# Side-chain replacements in a minibinder against a diaphanous homolog

The target was protein diaphanous homolog 1-like from Lacertinae lizards, possibly a single domain of the full protein. Its site was largely helical, with hydrophobic side chains, polar and charged neighbours, and adjoining loops.

Target sequence: MLETEEGILLLARAVDPKVPSMMIDAITLLSALCILPQPVDMHEHVLVALTQRAEMDEVERFKPILDGLKSDTSVALKVACLQLINALIIPGDELDFRVHIRSELMRSGLQQILKELHTQDNEELLVHLLLFEEYAEEDSAELKNRFEEIRIEMEYPSSE

Starting minibinder, 69 residues: SKAEAIEALREAFDRRVARNPDGKAPSSRARRRFTLLVRLMESQDAPTAEFILRLYLEALDDADDDDDQ

Predicted structure:
């Protein structure tokens, strides 16, 4: 049932900061779906569900997750939200996909949130924050290398 | 227990790596998934972590669409 688009959409609709315990449970299942080794890229199906939910509720697709990450009352919710953000990005096979999703999140407000998270004294939250940043740096380095390879080809083209 | 579940996950990952042809290191994607899964399990209570472990082991076995509870 969770593998159907309808089941995933139901989980996406349960991502609601007004009901933190339900949201945490939904996020745990969505994160597991994104991470587990499966024949299909489930993180893409989860993103589709978040988009569908966003259209239905007329909000930006990551807003509920970012609102949960800003919670003043529930560290567990903040951790769960950051876990899901990582689960949506890091298992992605293509660099361009990972860069694109990360950029959308940053423009939706994640950049400022990350600065504030660094000031919080919570080891579990910091673990997930550092994981996000480590892979973001890894992808940035990979992107730089790709650009450098293109620049070299433009300057020193080979007939073969 | 949660610690036992995480250790079982690591052992399963290491055994799969050891079975790779030519004994090569796991792919970057496989390592990223393993790291994320350990972190997810660490954030859960023991029954949930054990449930996630079962999902992982079943996915390795079949690569089928499993309906987990």

The binder's second helix lay across target I35, I90 and P91, while its third helix met the loop carrying target L36 and P37. All structures were predicted, and every verdict on binding was computed from their interfaces rather than measured. Each design was compared with its parent, the best design up to that point.

## R32Y and L36F

With R32Y and L36F, the design was predicted to bind far worse. In the second helix, tyrosine kept the contacts of R32 with target I90 and Y135 but lost its hydrogen bonds to the backbone of I90 and G92. Phenylalanine left target N86, I90 and P91 for S31, Q83 and A87, and the pose shifted, suggesting that the rings fitted poorly.

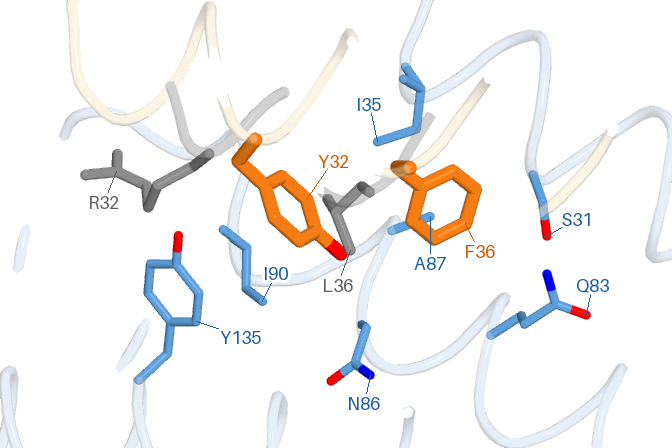
Binder L36F and R32Y near target I35, Q83, I90 and Y135, with old side chains gray, new ones orange and target residues blue. Throughout, dashed lines are the polar contacts of just the one model drawn; the text goes by what most predictions agree on, which may be fewer bonds.

## R29K and Y56W

Computed binding went down with R29K and Y56W. Binder R29 had formed salt bridges with target D41 and D93 and a hydrogen bond to the P91 backbone; lysine held only D93. In the third helix, tryptophan covered target L36 and P37 as tyrosine had. Either replacement could have been responsible.

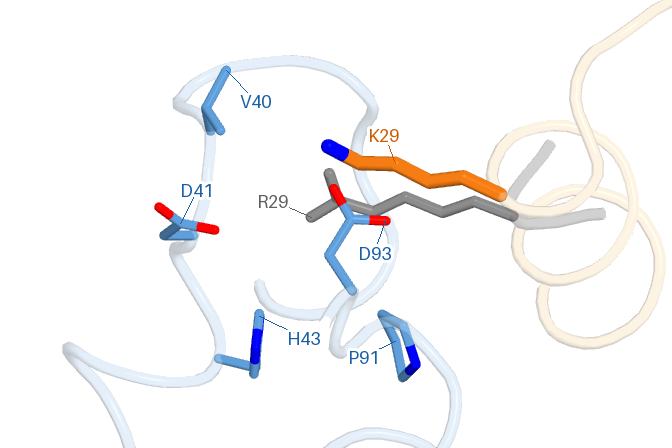
Binder R29K beside target D41, P91 and D93.

## A30Q

A30Q was predicted to be beneficial, and this design became the parent. Neither alanine nor glutamine made steady contact with the target from this second-helix position. Nearby, binder R31 gained a hydrogen bond to target Y135 and binder R32 a salt bridge with target D93, so the effect was probably indirect.

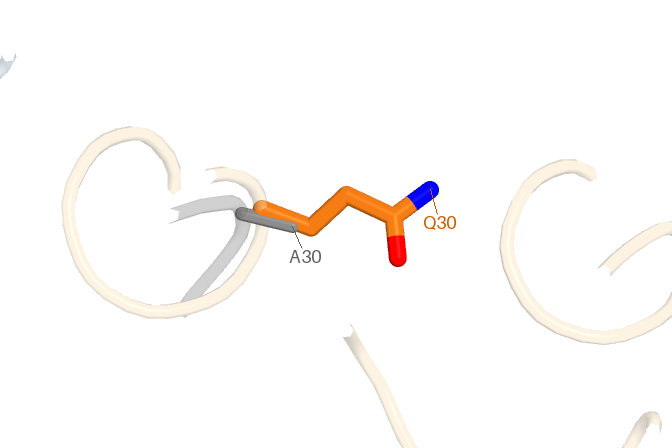
Binder A30Q, with no target residue close enough to be drawn.

## R33K

R33K ranked about level with the parent and was not kept. Lysine preserved the contacts with target I35 and P91 and the hydrogen bond to the target L36 backbone. The arginine's bonds to target C34 and D41 disappeared, apparently at little cost.

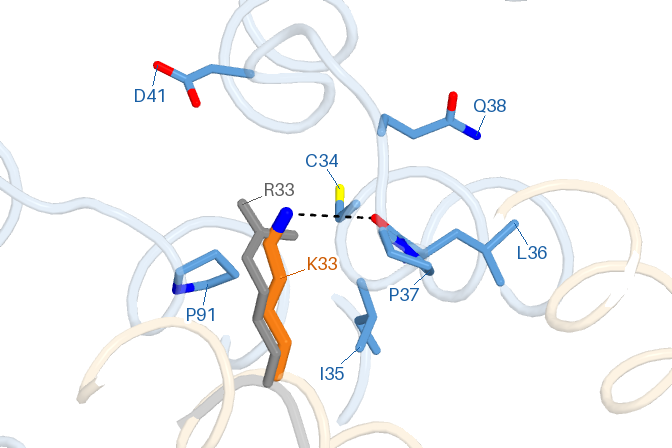
Binder R33K among target C34, I35, L36, D41 and P91.

## R33K, L37F and A63L

Together, R33K, L37F and A63L were predicted to bind better, and all were carried forward. Phenylalanine rested against target I35 and L36, as leucine had. Binder L63 reached target P37 and P39, where alanine had made no steady contact. Since R33K alone had been neutral, the gain probably came from one or both larger hydrophobic side chains.

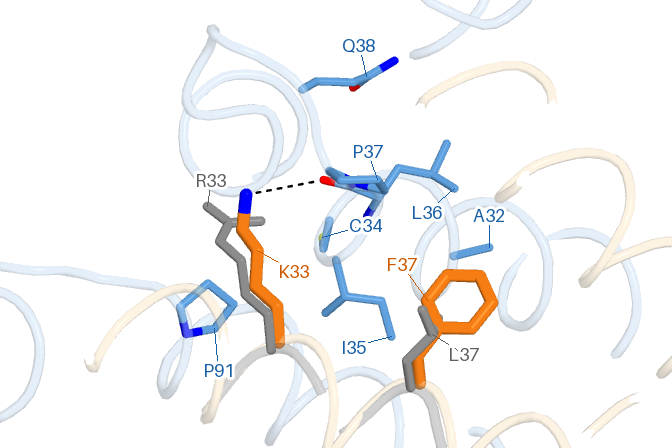
Binder R33K and L37F against target I35, L36 and P91.

## R32K, Q44M and A59Y

The design with R32K, Q44M and A59Y ranked far lower and had no reliable pose. In the parent, R32 had bonded to the target backbone at I90 and G92, loop residue Q44 had grazed target T28 and Q83, and A59 had sat against target L36 and P37. Lysine's reduced hydrogen-bonding capacity or tyrosine's bulk may have mattered.

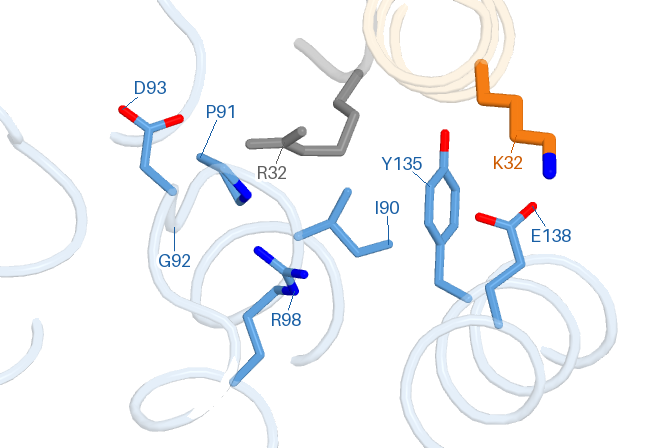
Binder R32K, laid onto the parent's pose, near target I90, G92 and D93.

## L40M and Y56N

Computed binding fell sharply with L40M and Y56N. Binder L40 had nestled against target S31, A32 and I35; methionine left I35 and reached T28 and Q83. Asparagine only brushed target L36 and P37, which tyrosine had covered. Both changes plausibly loosened the hydrophobic fit.

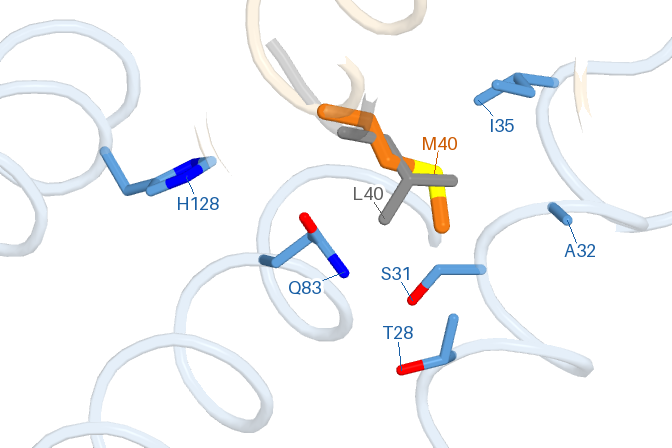
Binder L40M among target T28, S31, A32, I35 and Q83.

## R32V, F37I and I52S

R32V, F37I and I52S were predicted to be strongly deleterious in combination, and no dependable pose emerged. Valine could not supply the hydrogen bonds of R32, and isoleucine offered target I35 and L36 less surface than F37. Binder I52 had scarcely met target T28, though a serine there might have weakened the binder's own fold.

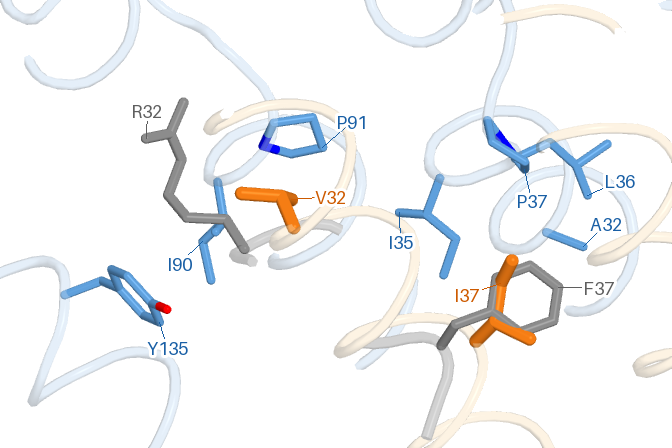
Binder R32V and F37I, laid onto the parent's pose, near target I35, L36, I90 and Y135.

## K33F, L60M and L63F

The design carrying K33F, L60M and L63F was predicted to bind much worse. Binder F33 touched more of the target loop but could not donate the lysine's hydrogen bond to the target L36 backbone. Binder M60 still met target P37, whereas F63 left target P37 and P39 for Q38. Added bulk apparently did not replace those specific contacts.

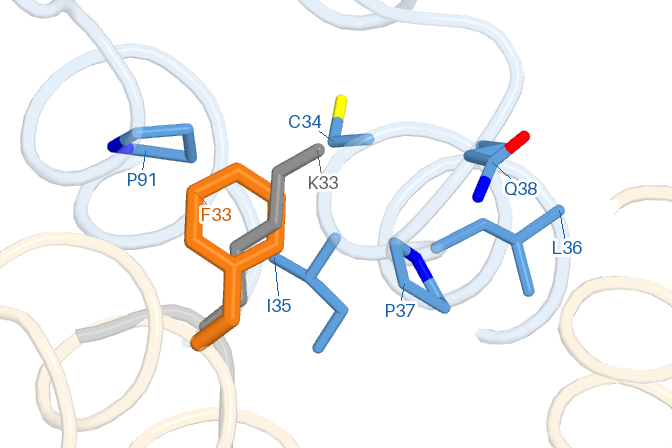
Binder K33F beside target I35, L36, P37 and P91.

## R29K and Q44N

R29K with Q44N ranked higher, giving a new parent. This time lysine kept the salt bridges to both target D41 and D93. The shorter asparagine grazed target T28 but no longer Q83, and binder S43 lost its hydrogen bond to target Q83. The contacts did not explain the gain, although they suggested that lysine could suit this acidic pair.

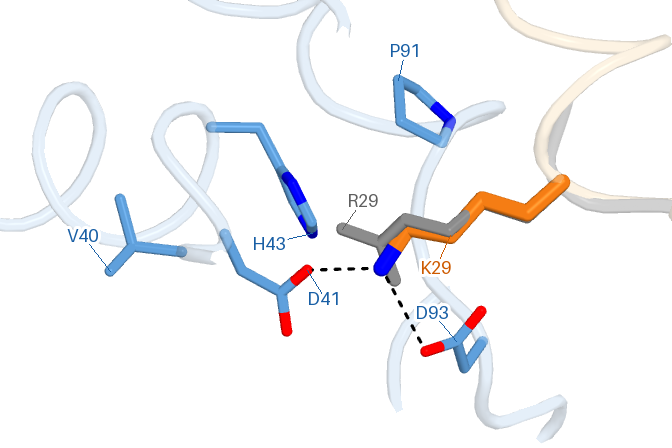
Binder R29K near target D41 and D93.

## R32G, L36A and F51W

Computed binding dropped steeply with R32G, L36A and F51W. Glycine lost the hydrogen bond to the target I90 backbone and hardly reached I90 or Y135. Alanine kept target I35 but gave up N86, I90 and P91, while tryptophan met target L29 as phenylalanine had. The truncations probably hollowed out the centre of the interface.

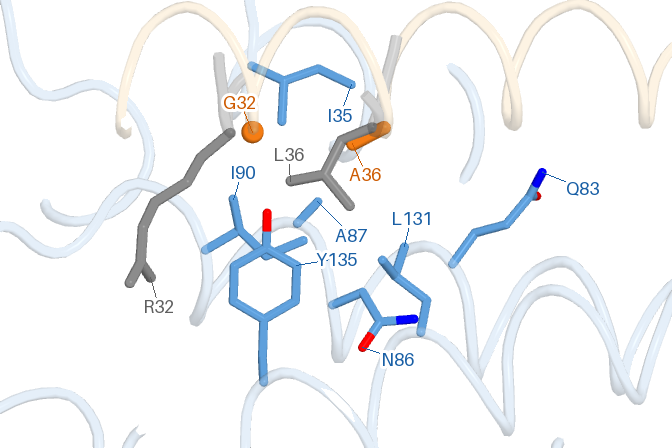
Binder L36A and R32G facing target I35, N86, I90 and Y135.

## L9V and K29R

L9V with K29R ranked far below the parent. Binder R29 made the same salt bridges as lysine, and position 9, in the first helix, had no steady target contact with either side chain. Binder F37 lost touch with target L36, but the contacts hardly explained so large a fall. Valine may have disturbed the binder's fold.

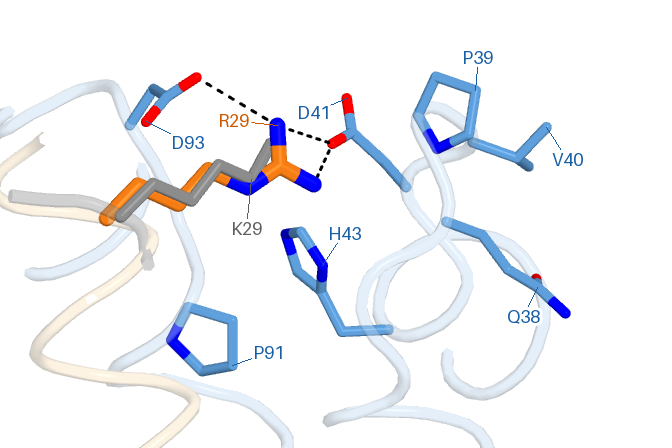
Binder K29R beside target D41 and D93.

## L36I

On its own, L36I was predicted to bind worse. Isoleucine retained target I35, I90 and P91 but exchanged N86 for A87. Because the two side chains are isomers, the result pointed to shape: branching nearer the backbone probably suited this hollow, or the binder's helix, less well.

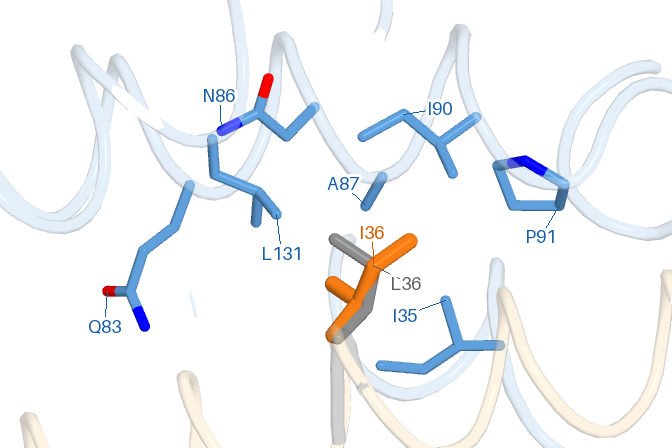
Binder L36I among target I35, N86, A87, I90 and P91.

## T35R

T35R was predicted to be neutral and was not retained. Arginine kept the threonine's contact with target L131 and added a salt bridge to E134 and a hydrogen bond to Y135. Such bonds at an interface's edge compete with water and restrain a flexible side chain, which may have cancelled their benefit.

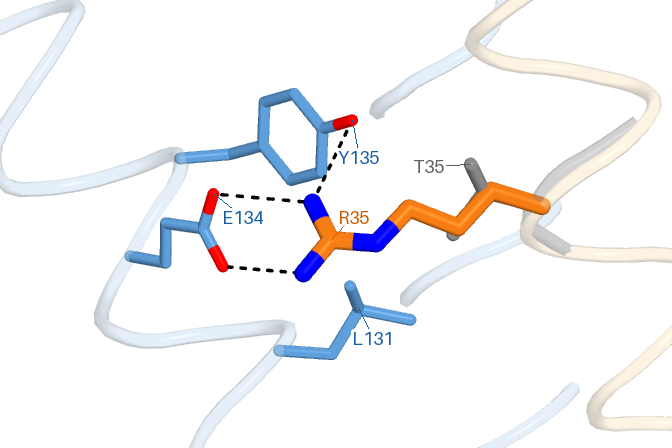
Binder T35R near target L131, E134 and Y135.

## T35F, S43N and L60Y

Computed binding declined with T35F, S43N and L60Y. Phenylalanine added target V127 to the L131 contact, and tyrosine stayed against target P37. Serine had hydrogen-bonded to target E124 and H128, but asparagine kept only E124. Binder K29 also lost target D41, and binder L63 lost target P37, so no single cause stood out.

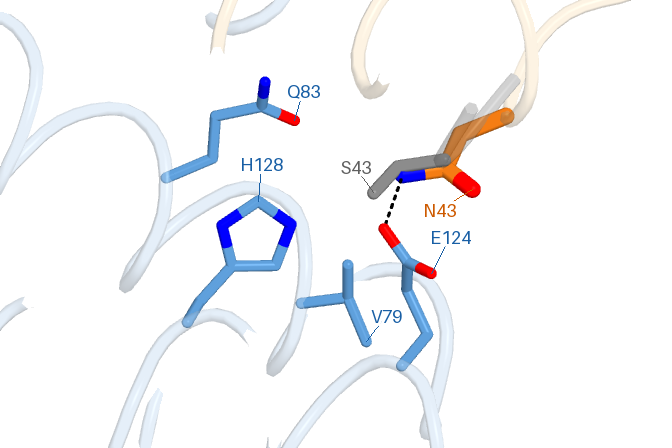
Binder S43N near target Q83, E124 and H128.

## I52L

I52L left computed binding essentially unchanged, and the parent stood. Leucine reached target T28 from the third helix, where isoleucine had no steady contact, and binder F37 gained target A32. These additions appeared to contribute little.

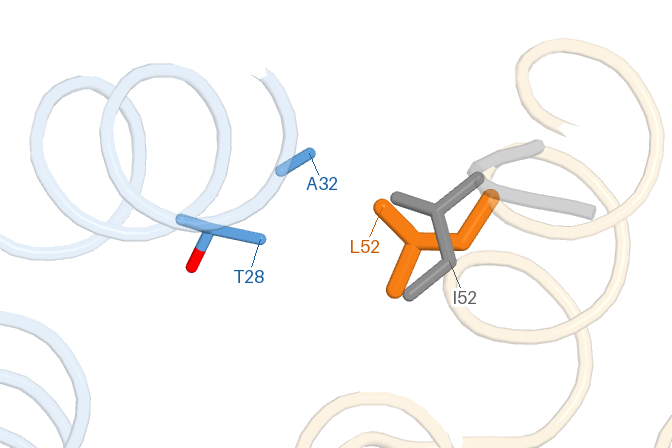
Binder I52L beside target T28 and A32.

## T35R and A59S

The design with T35R and A59S ranked alongside the parent without displacing it. Arginine again bonded to target E134 and Y135, and serine lay against target L36 and P37 as alanine had. With T35R neutral alone, a small polar side chain seemed tolerable at binder position 59.

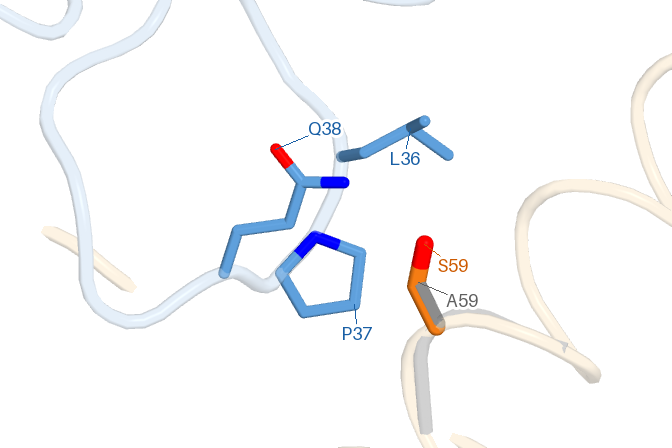
Binder A59S against target L36, P37 and Q38.

## L40I

L40I was predicted to be strongly deleterious. Isoleucine kept target S31 but traded A32 for Q83. Binder S43 regained its hydrogen bond to target Q83, while binder F51 lost target L29. As at binder position 36, leucine's particular shape seemed to matter beyond its hydrophobicity.

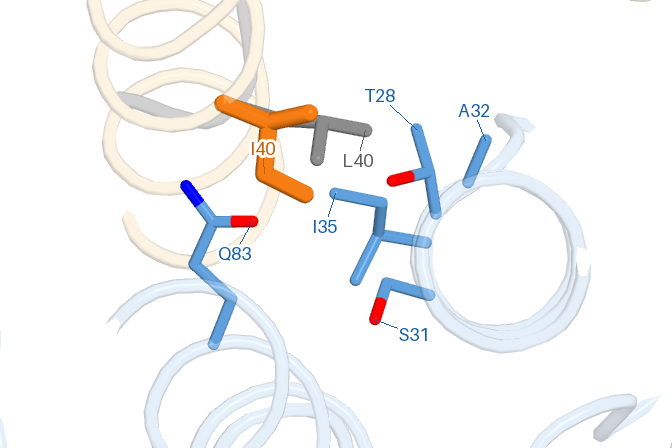
Binder L40I among target S31, A32, I35 and Q83.

## What the target asked of a binder

The best design carried R29K, A30Q, R33K, L37F, Q44N and A63L. It was predicted to bind far better than the starting design, with a confidently modelled interface.

Final sequence: SKAEAIEALREAFDRRVARNPDGKAPSSKQRRKFTLFVRLMESNDAPTAEFILRLYLEALDDLDDDDDQ

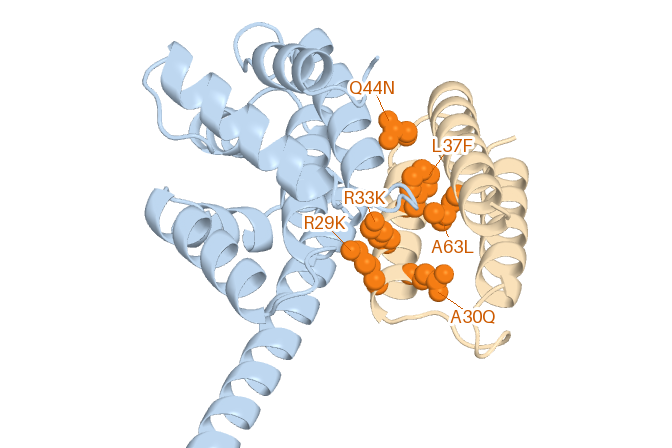
The final complex, with the target pale blue, the binder pale orange and side chains that differ from the start as orange spheres.

The predictions favored leucines at binder positions 36 and 40, the first against target I35, N86, I90 and P91, the second against target S31 and A32. Even isoleucine ranked lower at either position. They also favored binder R32, lying across target I90 and Y135 and bonding to the I90 backbone. Every design without it ranked far lower, although each carried other replacements too.

Around this centre, the preferred designs placed a positive side chain at binder position 29 for target D41 and D93, lysine or arginine at 33 for the target L36 backbone, and serine at 43 for target E124 and H128. Hydrophobic surface from binder F37, Y56, L60 and L63 covered target I35 and the adjoining proline-rich loop, with a small residue at binder position 59.

The predictions argued against reshaping or shrinking the central leucines and, less certainly, against exchanging backbone-bonding side chains for aromatic ones. Extra contacts from binder positions 35 and 52 brought no computed gain.